Designing a minibinder against ZapA

The target is the bacterial cell division protein ZapA.

Target sequence: MEIRYSNTETRMYYHKVVGKVFKILPISEDFPETVNHYIYDLIGELHGSLGMLSKKSDKVCLMSVINYLNHLIETDCSAGDLKSTVFECIRLVKILAGEDT

Starting binder sequence: MSRMASWAYFLDLWEFFFGPGDPEFARRWRELRERLKKRPPSSPEEFREFLREFDKLWDESTEAYFRRLEERERRRRR

Modelled complex:
Amino acid sequence: MEIRYSNTETRMYYHKVVGKVFKILPISEDFPETVNHYIYDLIGELHGSLGMLSKKSDKVCLMSVINYLNHLIETDCSAGDLKSTVFECIRLVKILAGEDT
Amino acid sequence: MSRMASWAYFLDLWEFFFGPGDPEFARRWRELRERLKKRPPSSPEEFREFLREFDKLWDESTEAYFRRLEERERRRRR
């Protein structure tokens, strides 16, 4: 049986994900030793959410976010690179949340 | 920008994404920001409490936003 989520449910979920991606910034400032664990857990949640997306372009968009977040874990990014990457992830997740670019 | 400004910057950036579309939640976001600027978290416990408060406010504002969108769609369909 195939489970389908409404457009509103999917958009609302990814709006909440924007907040989770944004929190990477204050966590990296105040709890830098925990930020990779936080990002790792977020990546797992995002992988689990692929089933909410029906369009291939949306799935590619989400995988791009996951790839950016993996890069943050795999590389010792500068604070500037971290901020740039988080901001780009937010832009992409806002597309999934139904905001036209 | 200095590190102290980074907290205010992050919350200002956040307000940009969810800003004046919902005045009630815009006020609550501003109050949270002002409190943090005045008394930044000084312990891991205080920081975790801030993150929980941030999550709660974010979730409530998101749900209210989408309820408003559903109301507009219902009105347009008549």

All structures and binding outcomes here are computational predictions, and none has been measured.

Does the Y65L candidate gain or lose affinity for ZapA compared with the starting design?

Prediction: Neither; modelled affinity is about the same. Tyr65, in the binder's third helix, only grazes target His15, as does leucine, so the ring and hydroxyl seem dispensable. Binder Trp14 loses contact with target Val18 and Gly19 at no evident cost. The starting design remains the current lead.

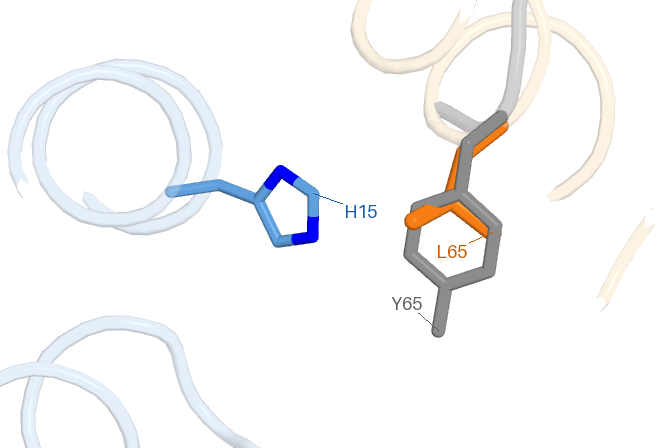
Y65L beside target His15, with the old side chain gray, the new one orange and the target's residues blue. Here and below, any dashes link polar atoms that lie close in one sampled model; the text follows the consensus of the predictions, so the two can differ.

Would swapping the current lead for a candidate with R3F and W58S improve binding?

Prediction: No, a setback is expected. Loop residue Arg3 has no stable target contact, whereas Trp58 in helix 3 lies against target His15, Lys16 and Gly19 and hydrogen-bonds to the backbone there. The candidate cannot be placed reliably on ZapA. Losing the large indole ring is a plausible cause, but neither change is tested alone.

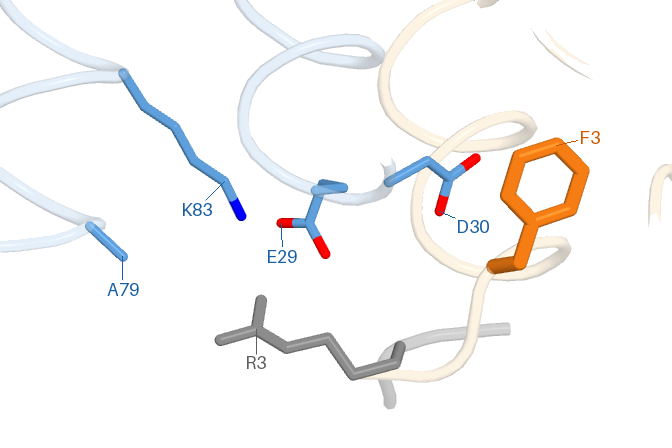
R3F, overlaid on the earlier design's pose, with target Glu29, Asp30, Ala79 and Lys83.

Would one anticipate weaker binding from R48E with Y65Q than from the current lead?

Prediction: No, comparable binding is anticipated, and the lead stays. In helix 3, Arg48 only brushes target Phe31, and glutamate makes no lasting contact. Gln65 keeps a faint touch on target His15. Both positions appear peripheral, which may explain their tolerance.

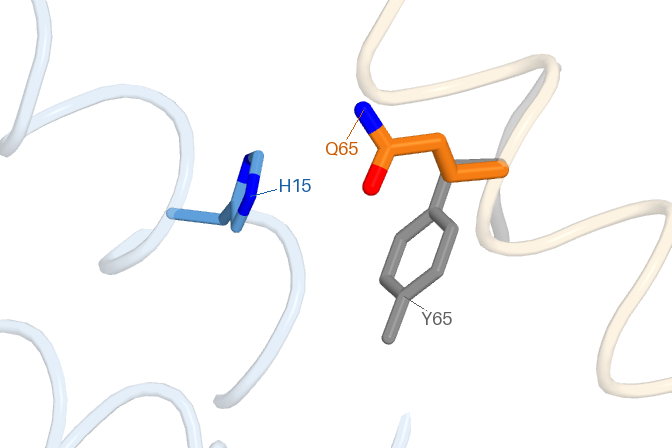
Y65Q beside target His15.

Does G21P raise or lower affinity relative to the current lead?

Prediction: Computed affinity rises greatly, and G21P is carried forward. Neither glycine nor proline at this loop position holds a contact with ZapA. In helix 1, however, binder Ala5 and Ser6 gain backbone hydrogen bonds to target Glu29, and Ser6 meets target Leu25. Binder Phe10 leaves target Leu25 and Pro26, and binder Trp14 leaves target Val18. Proline restricts the backbone, so it may act indirectly by changing how helix 1 sits.

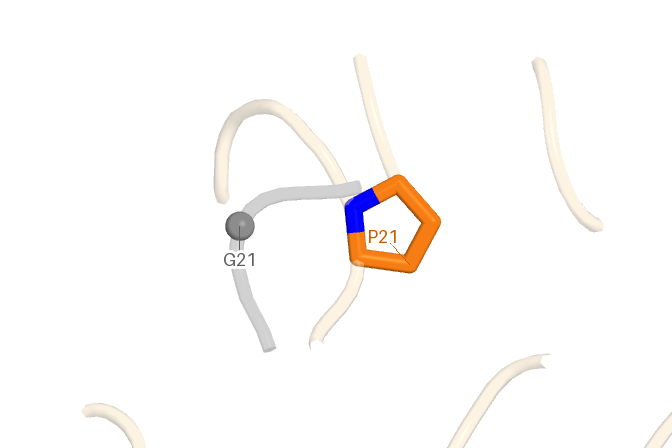
G21P, with the old binder overlaid on the new pose.

Would W7L be an improvement on the current lead?

Prediction: No, it is a large predicted setback. Trp7 in helix 1 rests against target Phe22 and Pro26, while leucine finds no steady partner. Binder Ala5 and Ser6 also lose their hydrogen bonds to target Glu29. Leucine is probably too small to span this nonpolar patch.

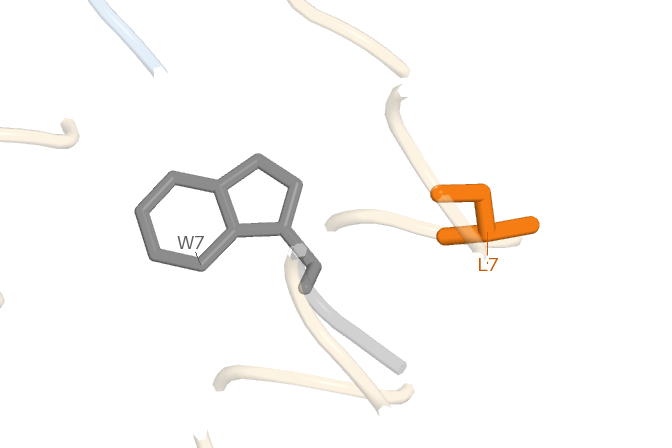
W7L, with the old binder superimposed on the new pose.

Should L13E bind less well than the current lead?

Prediction: Yes, weaker binding is expected. Leu13 in helix 1 contacts target Phe22, but glutamate only skims target Phe87, and the binder's backbone hydrogen bonds to target Glu29 disappear. A charged group likely suits these aromatic surroundings poorly.

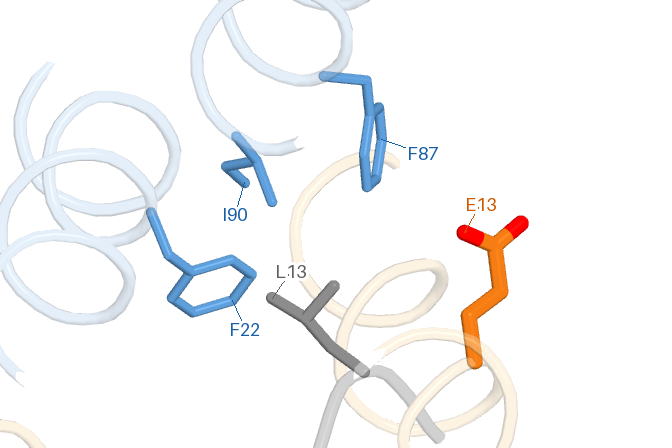
L13E with target Phe22, Phe87 and Ile90.

Does F10Y gain or lose affinity against the current lead?

Prediction: It loses a great deal of modelled affinity. Phe10 in helix 1 sits against target Phe22, and with tyrosine no dependable bound arrangement emerges. The added hydroxyl may lack room or a hydrogen-bond partner, though there are no reliable new contacts to check this against.

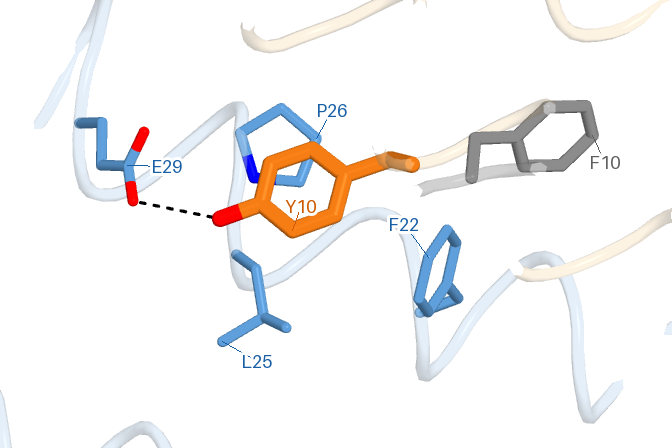
F10Y with target Phe22, Leu25, Pro26 and Glu29.

Would adding F17I and L69F improve the current lead?

Prediction: No, the pair is a computed setback. In helix 1, Phe17 contacts target Ile90, whereas isoleucine meets target Lys94. In helix 3, Leu69 grazes target Arg11, and phenylalanine has no stable contact. Binder Pro41 also leaves target Phe31. Poorer hydrophobic packing at position 17 could contribute, but the effects cannot be separated.

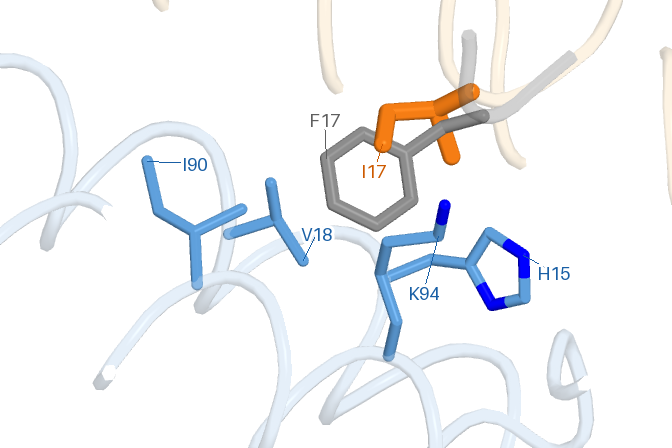
F17I with target His15, Val18, Ile90 and Lys94.

Would one anticipate W58T binding less well than the current lead?

Prediction: Yes, much weaker binding is anticipated. Binder Trp58 covers target Lys16, Val18 and Gly19 and hydrogen-bonds to the backbone of target His15. Threonine instead hydrogen-bonds to target Lys23, and the binder shifts. A broad ring probably fills the space over the target's glycine as a small polar residue cannot, which also fits the candidate containing W58S.

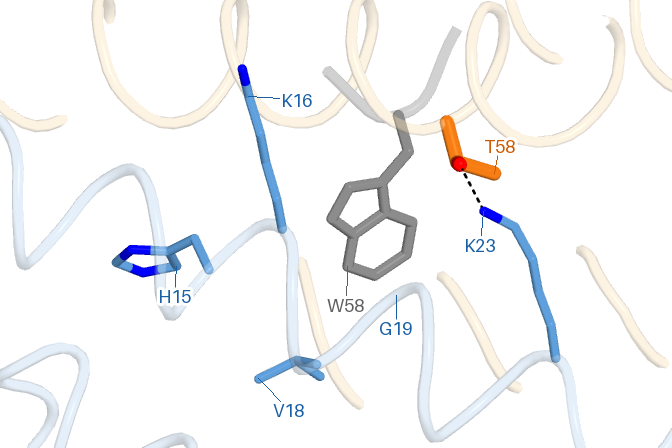
W58T with target His15, Lys16, Val18, Gly19 and Lys23.

How does F10V affect affinity compared with the current lead?

Prediction: It gains predicted affinity, and F10V joins G21P in the lead. Valine keeps the contact that phenylalanine makes with target Phe22, while binder Phe54 loses target Gly19 and Phe22. These contacts do not explain the gain. Taken with F10Y, it suggests that a compact nonpolar side chain fits best here.

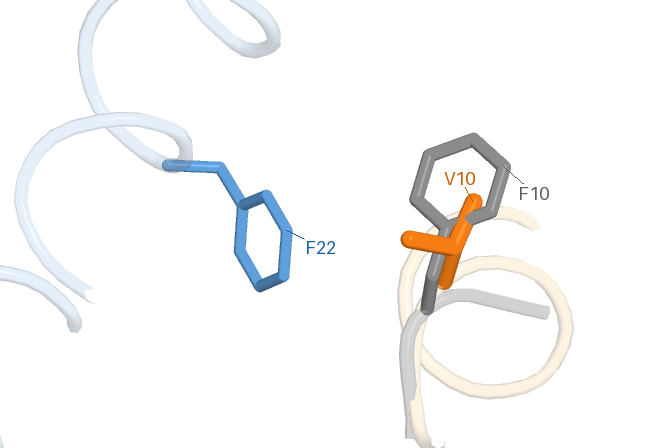
F10V beside target Phe22.

Would trading the current lead for the F47K candidate improve binding?

Prediction: No, a large setback is expected. Phe47 in helix 3 nestles against target Ile27 and Phe31, while lysine lies against target Asp30 and Phe31. Binder Pro41 and Pro44 lose target Phe31 and Thr34, respectively. Despite the nearby aspartate, this patch seems to prefer a hydrophobic ring to a positive charge.

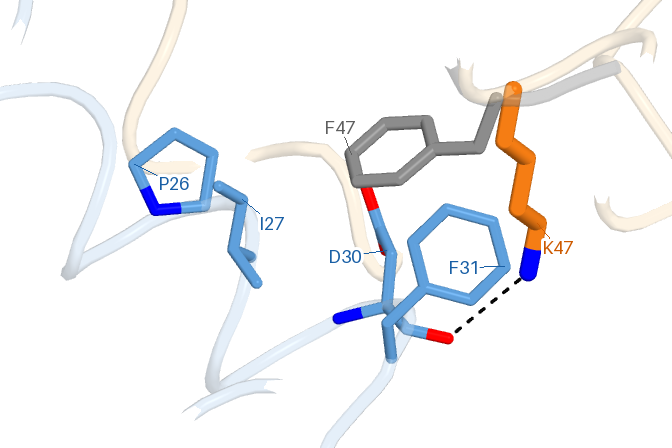
F47K with target Pro26, Ile27, Asp30 and Phe31.

Should a candidate with S6H and F54Q bind less well than the current lead?

Prediction: Yes, modelled binding is far weaker. Ser6 in helix 1 touches target Leu25 and hydrogen-bonds to target Glu29; histidine meets target Pro26 and Glu29 without those bonds. In helix 3, Gln54 retains phenylalanine's contact with target Lys23. Binder Trp7 loses target Phe22. The missing hydrogen bonds may matter, but either change could be responsible.

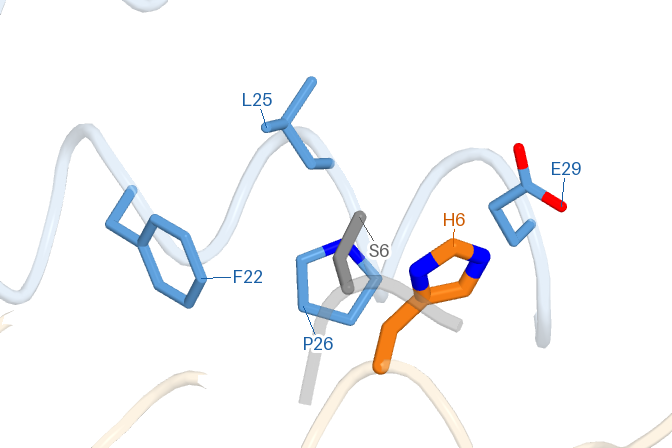
S6H with target Phe22, Leu25, Pro26 and Glu29.

Does L13E gain or lose affinity now that the current lead carries F10V?

Prediction: It loses computed affinity heavily. Binder Leu13 here lies against target Phe22 and Ile90. Glutamate instead forms a salt bridge with target Lys83 and touches target Phe87, as the binder moves and its Trp7 leaves target Phe22. The new charge pair apparently cannot repay the lost hydrophobic packing.

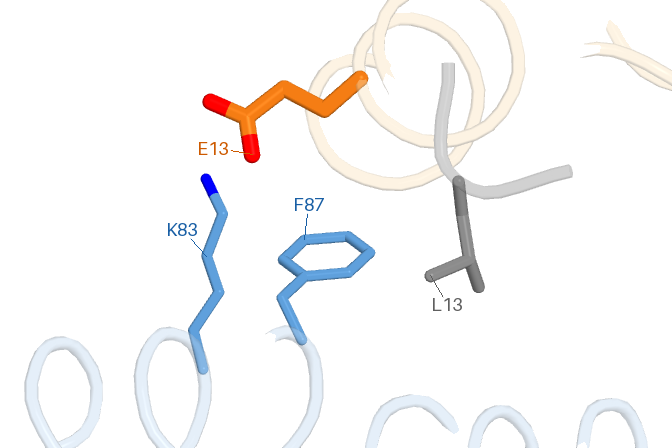
L13E with target Lys83 and Phe87, the old binder overlaid on the new pose.

Would F18K together with D59N improve on the current lead?

Prediction: Yes, a large improvement is predicted, and both changes are carried forward. Position 18 in helix 1 still contacts target His15, and position 59 in helix 3 still contacts target Lys16. The new packing comes from other residues: binder Phe16 reaches target Ile90, and binder Phe17 reaches target Val93 and Ala97. Helix 1 may settle more fully onto this hydrophobic surface, though neither change can be credited alone.

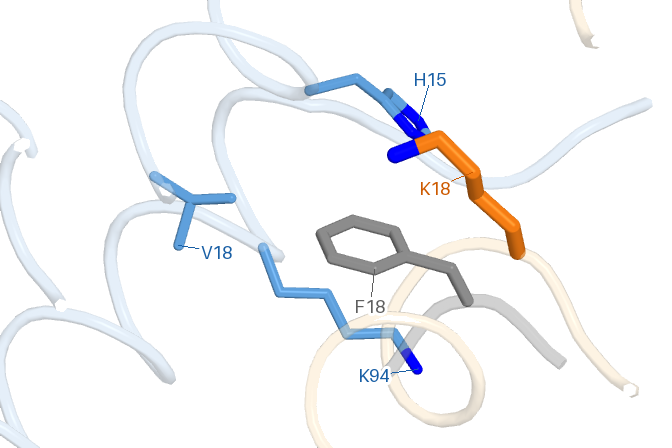
F18K with target His15, Val18 and Lys94.

Does F17M raise or lower affinity relative to the current lead?

Prediction: Neither; expected affinity is conserved, and the lead is unchanged. Methionine keeps the contacts of binder Phe17 with target His15, Val18 and Lys94, but not Ile90, Val93 or Ala97. Meanwhile binder Leu13 gains target Val18, and binder Phe16 gains target Arg91. A long, flexible nonpolar chain seems an adequate substitute, perhaps because its neighbours compensate.

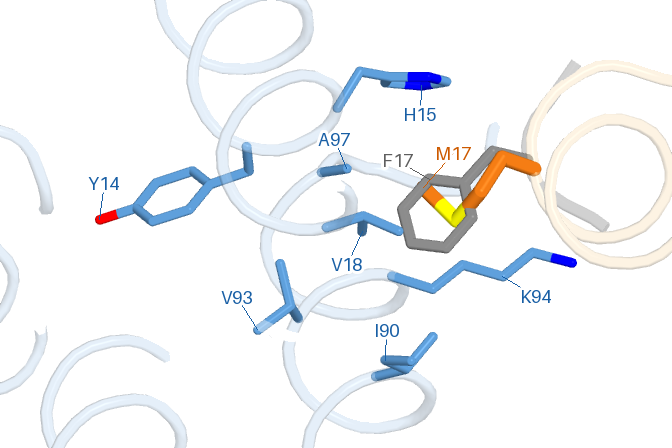
F17M with target residues including His15, Val18, Ile90, Val93, Lys94 and Ala97.

Would replacing the current lead with the Y9R candidate improve binding?

Prediction: No, it is a major modelled setback. Tyr9 in helix 1 lies against target Phe22, Lys83 and Phe87 and hydrogen-bonds to that lysine, which arginine scarcely reaches. The binder shifts, and its Leu13 loses target Phe22. Arginine gives up the aromatic ring and may also be repelled by the lysine's charge.

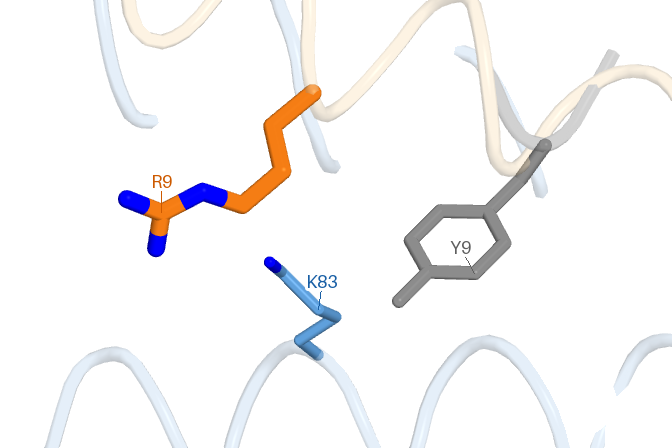
Y9R beside target Lys83, the old binder overlaid on the new pose.

Would one anticipate weaker binding from W14F than from the current lead?

Prediction: Yes, far weaker binding is anticipated. Trp14 in helix 1 has no persistent target contact in the lead. Phenylalanine reaches target Phe22, but the binder repositions, with its Trp7 losing that same residue and its Ser6 losing a hydrogen bond to target Glu29. The tryptophan may support the binder's own shape and so align other residues.

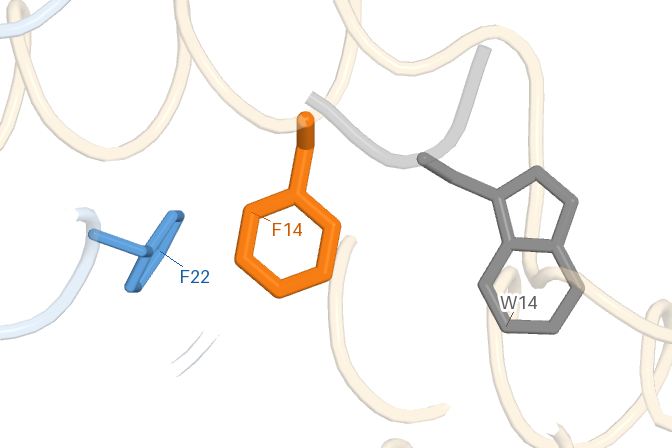
W14F beside target Phe22, the old binder overlaid on the new pose.

The best design overall carries F10V, F18K, G21P and D59N, and is predicted to bind far better than the starting design.

Final sequence: MSRMASWAYVLDLWEFFKGPPDPEFARRWRELRERLKKRPPSSPEEFREFLREFDKLWNESTEAYFRRLEERERRRRR

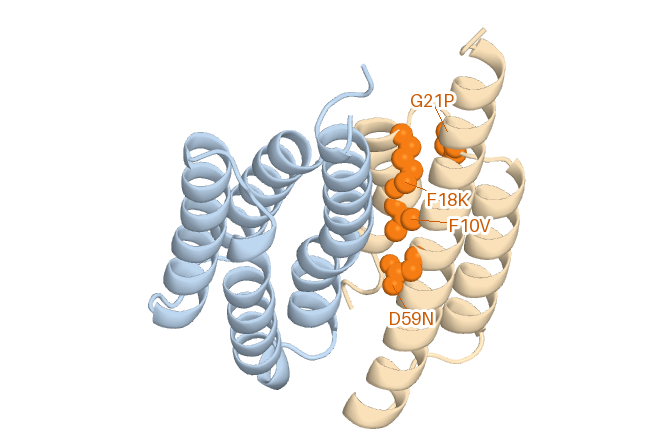
The final complex, with ZapA pale blue, the binder pale orange and the side chains that differ from the start as orange spheres.

The predictions favor a binder whose first helix surrounds target Phe22 with nonpolar surface: large Trp7, aromatic Tyr9, compact Val10 and aliphatic Leu13. At the edges, binder Ser6 hydrogen-bonds to target Glu29, and binder Tyr9 to target Lys83. Binder Phe16 and Phe17 extend the packing around target Ile90 and Lys94, with methionine tolerated at 17.

In the binder's third helix, they favor a hydrophobic ring at 47 against target Ile27 and Phe31, and tryptophan at 58 over target Gly19. Binder Asp55 and Glu63 form modelled salt bridges with target Lys23 and Lys16, respectively, and binder Phe66 covers the area around target Met12, although no candidate tests these positions. The binder's Pro21, Trp14 and paired Lys18 and Asn59 are also favored, apparently for indirect reasons.

The predictions argue against glutamate at binder position 13, positive charge at 9 or 47, tyrosine at 10, and smaller replacements for the tryptophans at 7, 14 and 58. In these models, a new salt bridge or hydrogen bond does not make up for disturbed hydrophobic packing.